# Fitting a helical minibinder to a Pseudogulbenkiania protein

The surface this binder covers is made largely of loops, bordered by a short acidic helix and a few stretches of strand. It mixes glycines and hydrophobic side chains with serines and exposed carboxylates. It belongs to a carboxypeptidase regulatory-like domain-containing protein from Pseudogulbenkiania, and the sequence used here may be just one domain of that protein.

Target sequence: MTNRQKSVLAVVMMAWLGSAPAWADTTALPKVQTQGEASFVSGGIGDDELAAMHEARRDYNLQLLFAAKGSGEYLSSVAVVVKNAHGDTVLDTVADGPLLYAKLPRGQYQVSARYQEQVQNRKVRLGGGATSLSFYW

The binder has 70 residues and meets the target mainly through its second and fourth helices.

Starting binder sequence: SEEERLERILARLGFSPEGRRQLERFVRFNFAQRRENLEELLDALEKAESKEEFYARFREVLREIRREEQ

No experiment backs the structures or binding outcomes here; all are predictions. Each step mutates the parent sequence, meaning the best design so far, and is compared with it.

## Step 1: L62Q

Binder L62, on helix 4, only grazes target I45, S76, S77 and D96. Following L62Q, the target is predicted to be bound far better than by the starting design, and the mutant becomes the parent sequence.

Q62 hydrogen bonds to target S76 and the backbone of D96. Binder F26 also gains packing on target P98, while binder N30 and R66 gain hydrogen bonds to the S76 backbone and S77, respectively. The amide probably satisfies polar groups that leucine could only sit beside.

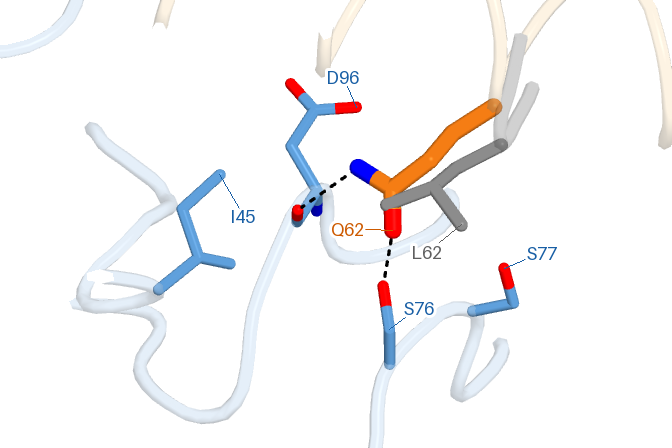
L62Q with target I45, S76, S77 and D96; in the close-ups, the old side chain is gray, the new one orange and the target's residues blue. The close-ups each come from a single predicted structure, whose polar contacts are dashed; the description keeps to bonds found in a majority of the models.

## Step 2: R25K

On binder helix 2, R25 lies against target E73 and forms a salt bridge with it. R25K leaves the design a weaker binder in the prediction, so arginine stays.

K25 keeps the positive charge but hardly reaches E73. Arginine's longer reach and broad guanidinium group may be what make the pairing work.

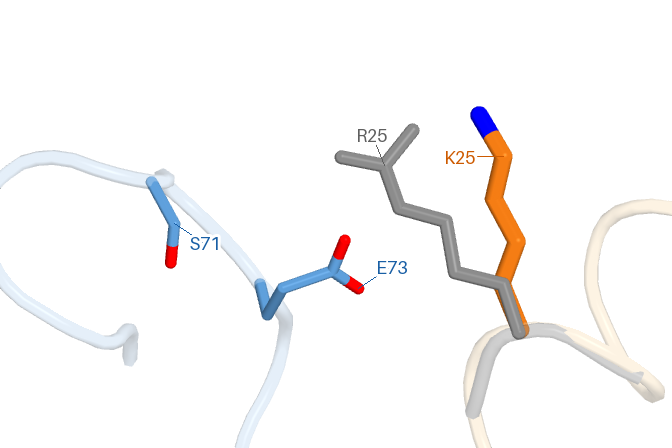
R25K with target S71 and E73.

## Step 3: G19K

Binder G19, on helix 2, makes only glancing contact with target D47. G19K seems to diminish predicted affinity sharply and is dropped.

The mutant has no reliably modelled binding position, so there are no new contacts to read. Lysine beside an aspartate looks attractive on paper, but this spot may lack room for a large side chain.

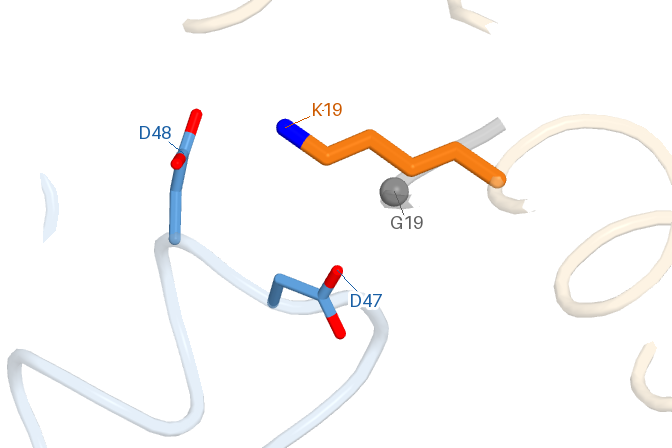
G19K with target D47 and D48.

## Step 4: Q22M and R59K

Binder Q22, on helix 2, rests on target G46. Binder R59, on helix 4, contacts target P30 and D96 and forms a salt bridge with E49. Under Q22M and R59K together, computed affinity goes up, and both enter the parent sequence.

M22 spreads across target G46, D47, L50 and Y74. K59 keeps the E49 salt bridge and the D96 contact, packs against I45 and hydrogen bonds to the backbone of S42. Binder Y55 also picks up a hydrogen bond to target D48. Methionine plausibly suits the partly hydrophobic patch, and lysine the nearby backbone, but their contributions cannot be separated.

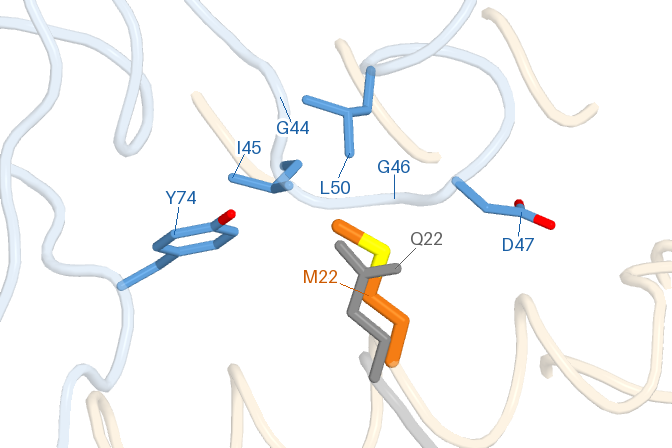
Q22M with target G44, I45, G46, D47, L50 and Y74.

## Step 5: E2D

Binder E2, at the start of helix 1, has no consistent contact with the target. With E2D, the binder is predicted to perform about like the parent sequence, which is retained.

D2 makes no lasting contact either. Shortening an acidic side chain away from the interface probably changes little that the target encounters.

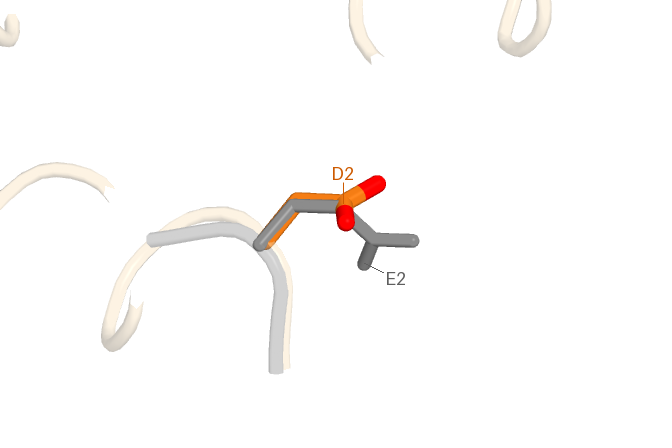
E2D, with no target residue near enough to be drawn.

## Step 6: G19D and K59L

Binder G19 just brushes target D47, while binder K59 engages target S42, I45, E49 and D96. Following G19D and K59L, the target is expected to be bound far worse than by the parent sequence. Neither is kept.

No dependable complex emerges. Aspartate could crowd position 19, as lysine may have, and would bring negative charge near target D47. Leucine at 59 can form neither the salt bridge nor the side-chain hydrogen bond. Either mutation, or both, could be responsible.

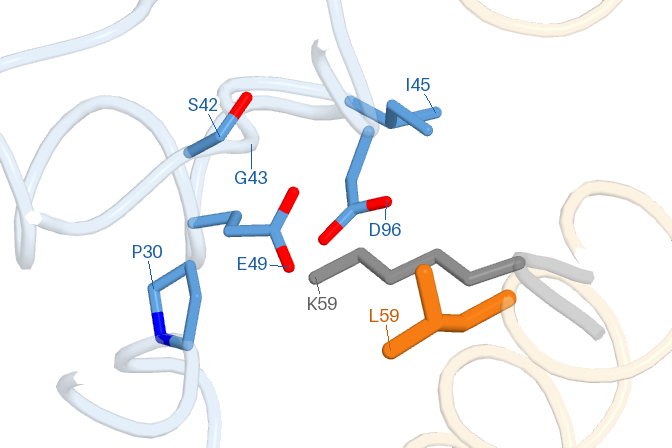
K59L with target P30, S42, G43, I45, E49 and D96.

## Step 7: F15Y

F15 sits in the binder loop before helix 2 and lightly touches target D48. F15Y leaves the design a roughly equal binder by prediction, and the parent sequence stands.

Y15 skims target D47 and D48, while neighboring binder S16 loses its hydrogen bond to D47. The ring seems too peripheral for an added hydroxyl to matter much.

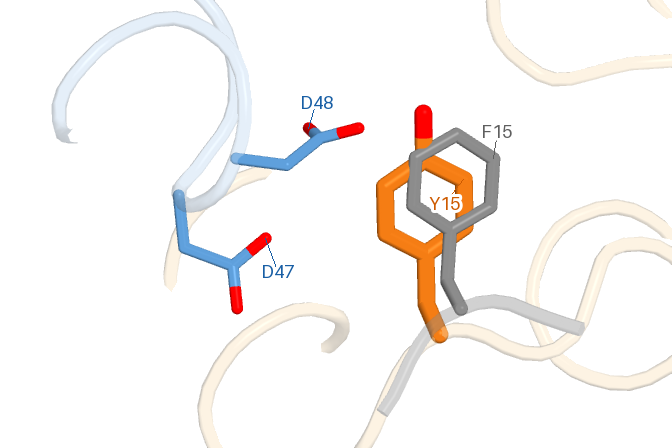
F15Y with target D47 and D48.

## Step 8: L23F

Binder L23, on helix 2, packs against target I45 and G46. L23F seems to reduce modelled affinity and is set aside.

F23 touches the same residues, but its surroundings shift. Binder M22 loses target L50, and binder Y55 loses target I45 while gaining a hydrogen bond to the E49 backbone. The larger ring may be pushing its neighbors out of place.

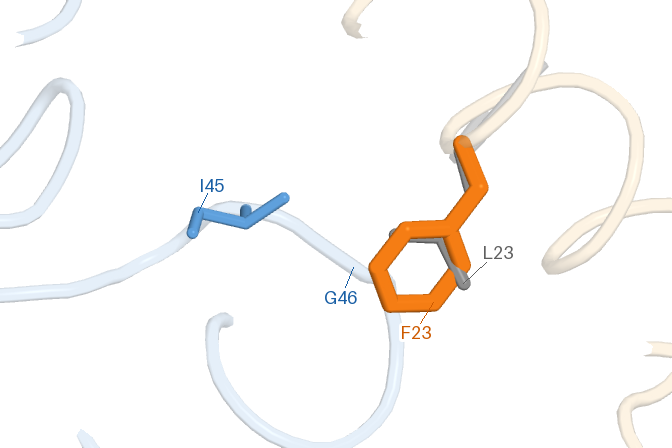
L23F with target I45 and G46.

## Step 9: F58D

On binder helix 4, F58 rests against target I45. Under F58D, predicted affinity goes down steeply, so phenylalanine remains.

The mutant cannot be placed on the target with confidence. A short, charged side chain is a poor partner for isoleucine, and losing the ring probably leaves a hole in the hydrophobic packing.

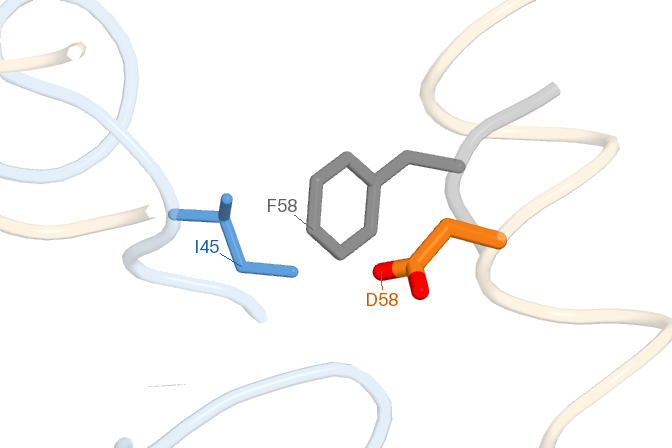
F58D with target I45.

## Step 10: L23I

Binder L23 again starts out against target I45 and G46. With L23I, the binder is predicted to outperform the parent sequence, and the mutation is carried forward.

I23 has the same partners, and binder N30 gains packing on target S76. The contacts say little about the improvement. Taken with L23F, it suggests that shape matters here: isoleucine keeps leucine's volume but branches nearer the backbone, which may fit more snugly.

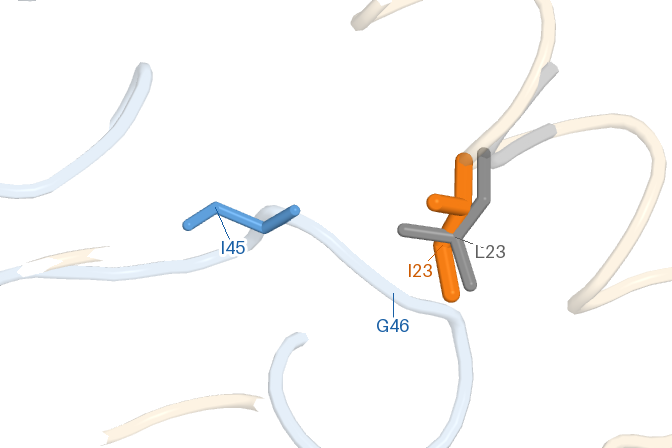
L23I with target I45 and G46.

## Step 11: R25L

Binder R25 provides both packing and a salt bridge to target E73. Following R25L, the target is predicted to be bound less well than by the parent sequence, which is unchanged.

L25 has no persistent contact with the target. Lysine and leucine both fall short here, suggesting that the position needs arginine's combination of charge and reach.

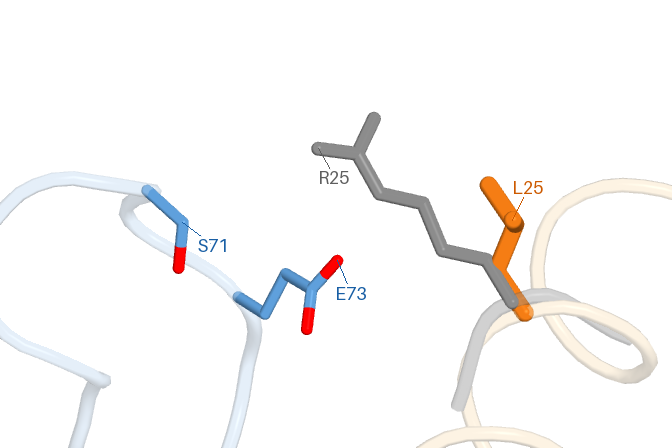
R25L with target S71 and E73.

## Step 12: F29M

Binder F29, on helix 2, covers target A68, E73 and L75. F29M leaves the design a much weaker binder in the prediction and is discarded.

M29 keeps E73 and L75 but loses A68. Binder I23 also comes away from target I45, and binder F26 from target L75. A flexible hydrophobic chain apparently cannot replace the broad, rigid ring, which may help seat the whole helix.

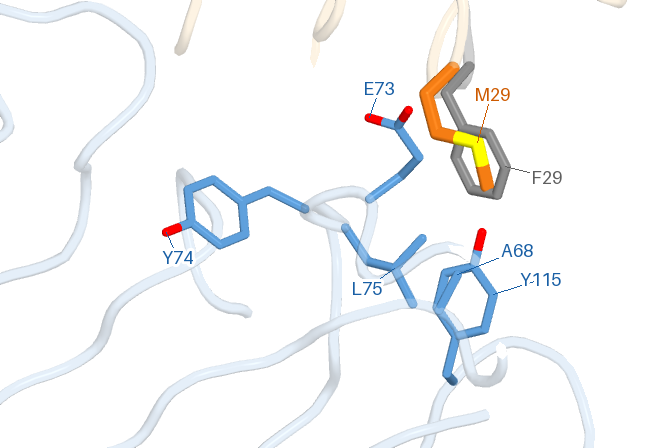
F29M with target A68, E73, Y74, L75 and Y115.

## Step 13: F26L and R66Q

Binder F26, on helix 2, nestles among target I45, Y74, L75, S76 and P98. Binder R66, on helix 4, hydrogen bonds to target S77 and lies against V94. Together, F26L and R66Q seem to diminish computed affinity greatly, and neither is adopted.

L26 reaches only P98, and Q66 keeps V94 but loses the S77 hydrogen bond. Leucine looks too small to fill the ring's place, although the mutation at 66 may share the cost.

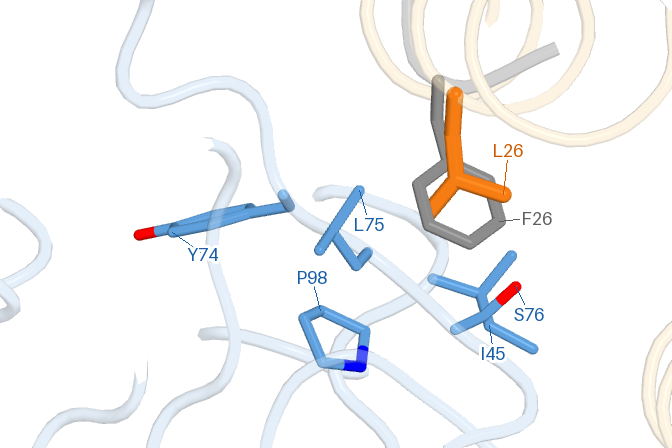
F26L with target I45, Y74, L75, S76 and P98.

## Step 14: F58T

Binder F58 has target I45 as its packing partner. Under F58T, expected affinity goes down, and the parent sequence stays.

T58 still touches I45, but binder F26 loses target Y74 and L75. This suggests that the ring at 58 also supports the packing of helix 2. Threonine, uncharged and carrying a methyl group, may preserve enough hydrophobic contact to make the loss milder than with aspartate.

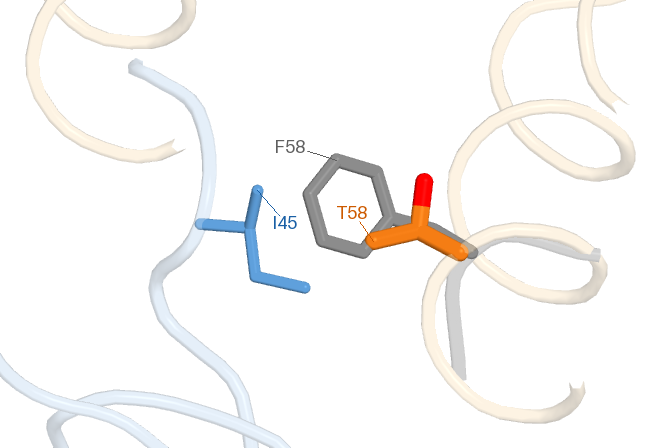
F58T with target I45.

## Step 15: Y55E

Binder Y55, on helix 4, lies along target I45, G46, D48 and E49 and hydrogen bonds to D48. With Y55E, the binder is predicted to underperform the parent sequence by a wide margin, so tyrosine is kept.

No credible bound arrangement is found. Glutamate removes the aromatic surface and would put negative charge beside target D48 and E49, so lost packing and repulsion probably compound each other.

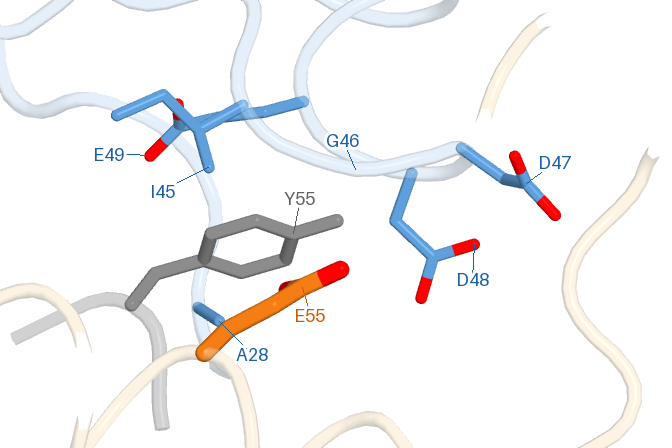
Y55E with target A28, I45, G46, D47, D48 and E49.

## Step 16: K59R and Q62K

Binder K59 bonds with target E49 and the S42 backbone and contacts I45 and D96. Binder Q62 hydrogen bonds to target S76 and the D96 backbone. Following K59R and Q62K, the target is predicted to be bound far worse than by the parent sequence. Both are rejected.

R59 retains only its D96 contact. K62 packs on D96 and still bonds to its backbone, but loses S76, and binder Y55 slips off target I45. Precise hydrogen bond geometry may matter more here than extra positive charge, though neither mutation can be singled out.

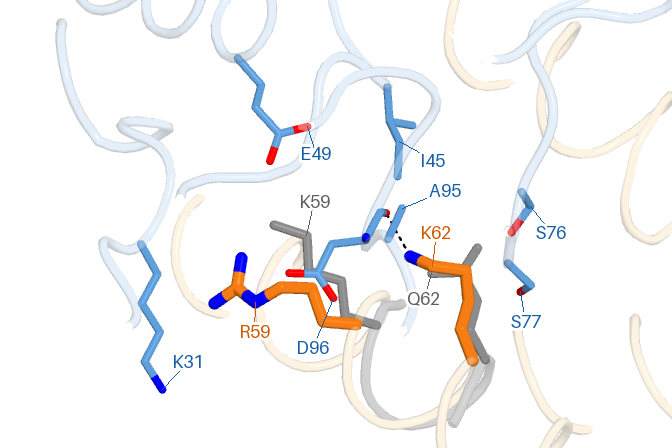
K59R and Q62K with target K31, I45, E49, S76, S77, A95 and D96.

## Step 17: E7D and R35P

Binder E7, on helix 1, and R35, on helix 3, make no regular contact with the target. E7D and R35P leave the design about as good a binder in the prediction, and the parent sequence is retained.

Both new residues also stay clear of the target. Proline often disrupts helices, but any local effect here does not appear to harm the interface.

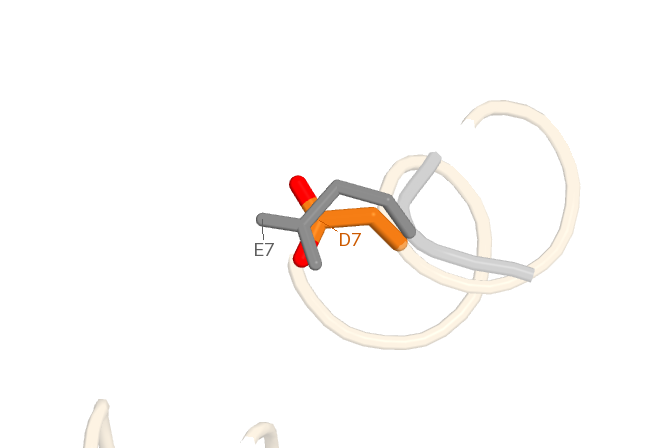
E7D, with no target residue within drawing range.

## The resulting design

The best design comes from step 10 and carries Q22M, L23I, R59K and L62Q. It is predicted to bind far better than the starting design, with a confidently modelled interface.

Final binder sequence: SEEERLERILARLGFSPEGRRMIERFVRFNFAQRRENLEELLDALEKAESKEEFYARFKEVQREIRREEQ

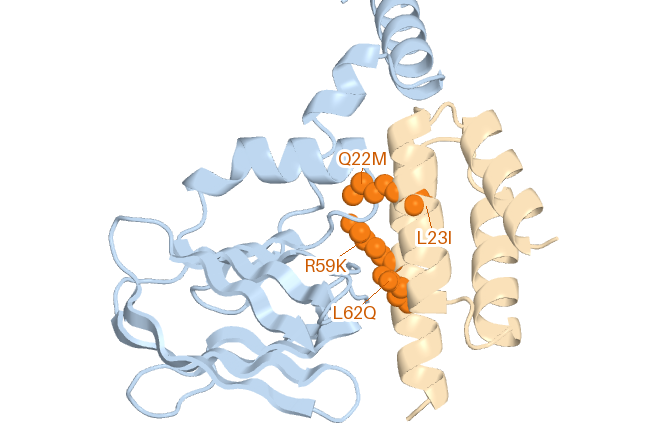
The whole final complex, with the target pale blue, the binder pale orange and the side chains that differ from the start as orange spheres.

## What this target wants

The predictions favor close hydrophobic packing over target I45, G46 and the Y74 to S76 loop. On the binder, that means phenylalanine at 29 and 58, tyrosine at 55 and isoleucine at 23. Phenylalanine at 26 and methionine at 22 fit the pattern, though both were tested only in paired mutations.

Around this center, the predictions favor well-placed polar groups. Binder Q62, bridging target S76 and the D96 backbone, brings the largest gain, and position 25 does best with arginine facing target E73. Binder K59 pairs with target E49, and R66 bonds to target S77, again with evidence only from paired mutations. Binder K51 and R63 form salt bridges with target D48 and D96, respectively, but go untested.

The predictions argue against removing the central aromatic rings, putting acids at binder positions 55 or 58, enlarging 23 to phenylalanine, or replacing G19 with a charged residue. Binder positions 2, 7, 15 and 35 tolerate the mutations tried but show no predicted gain.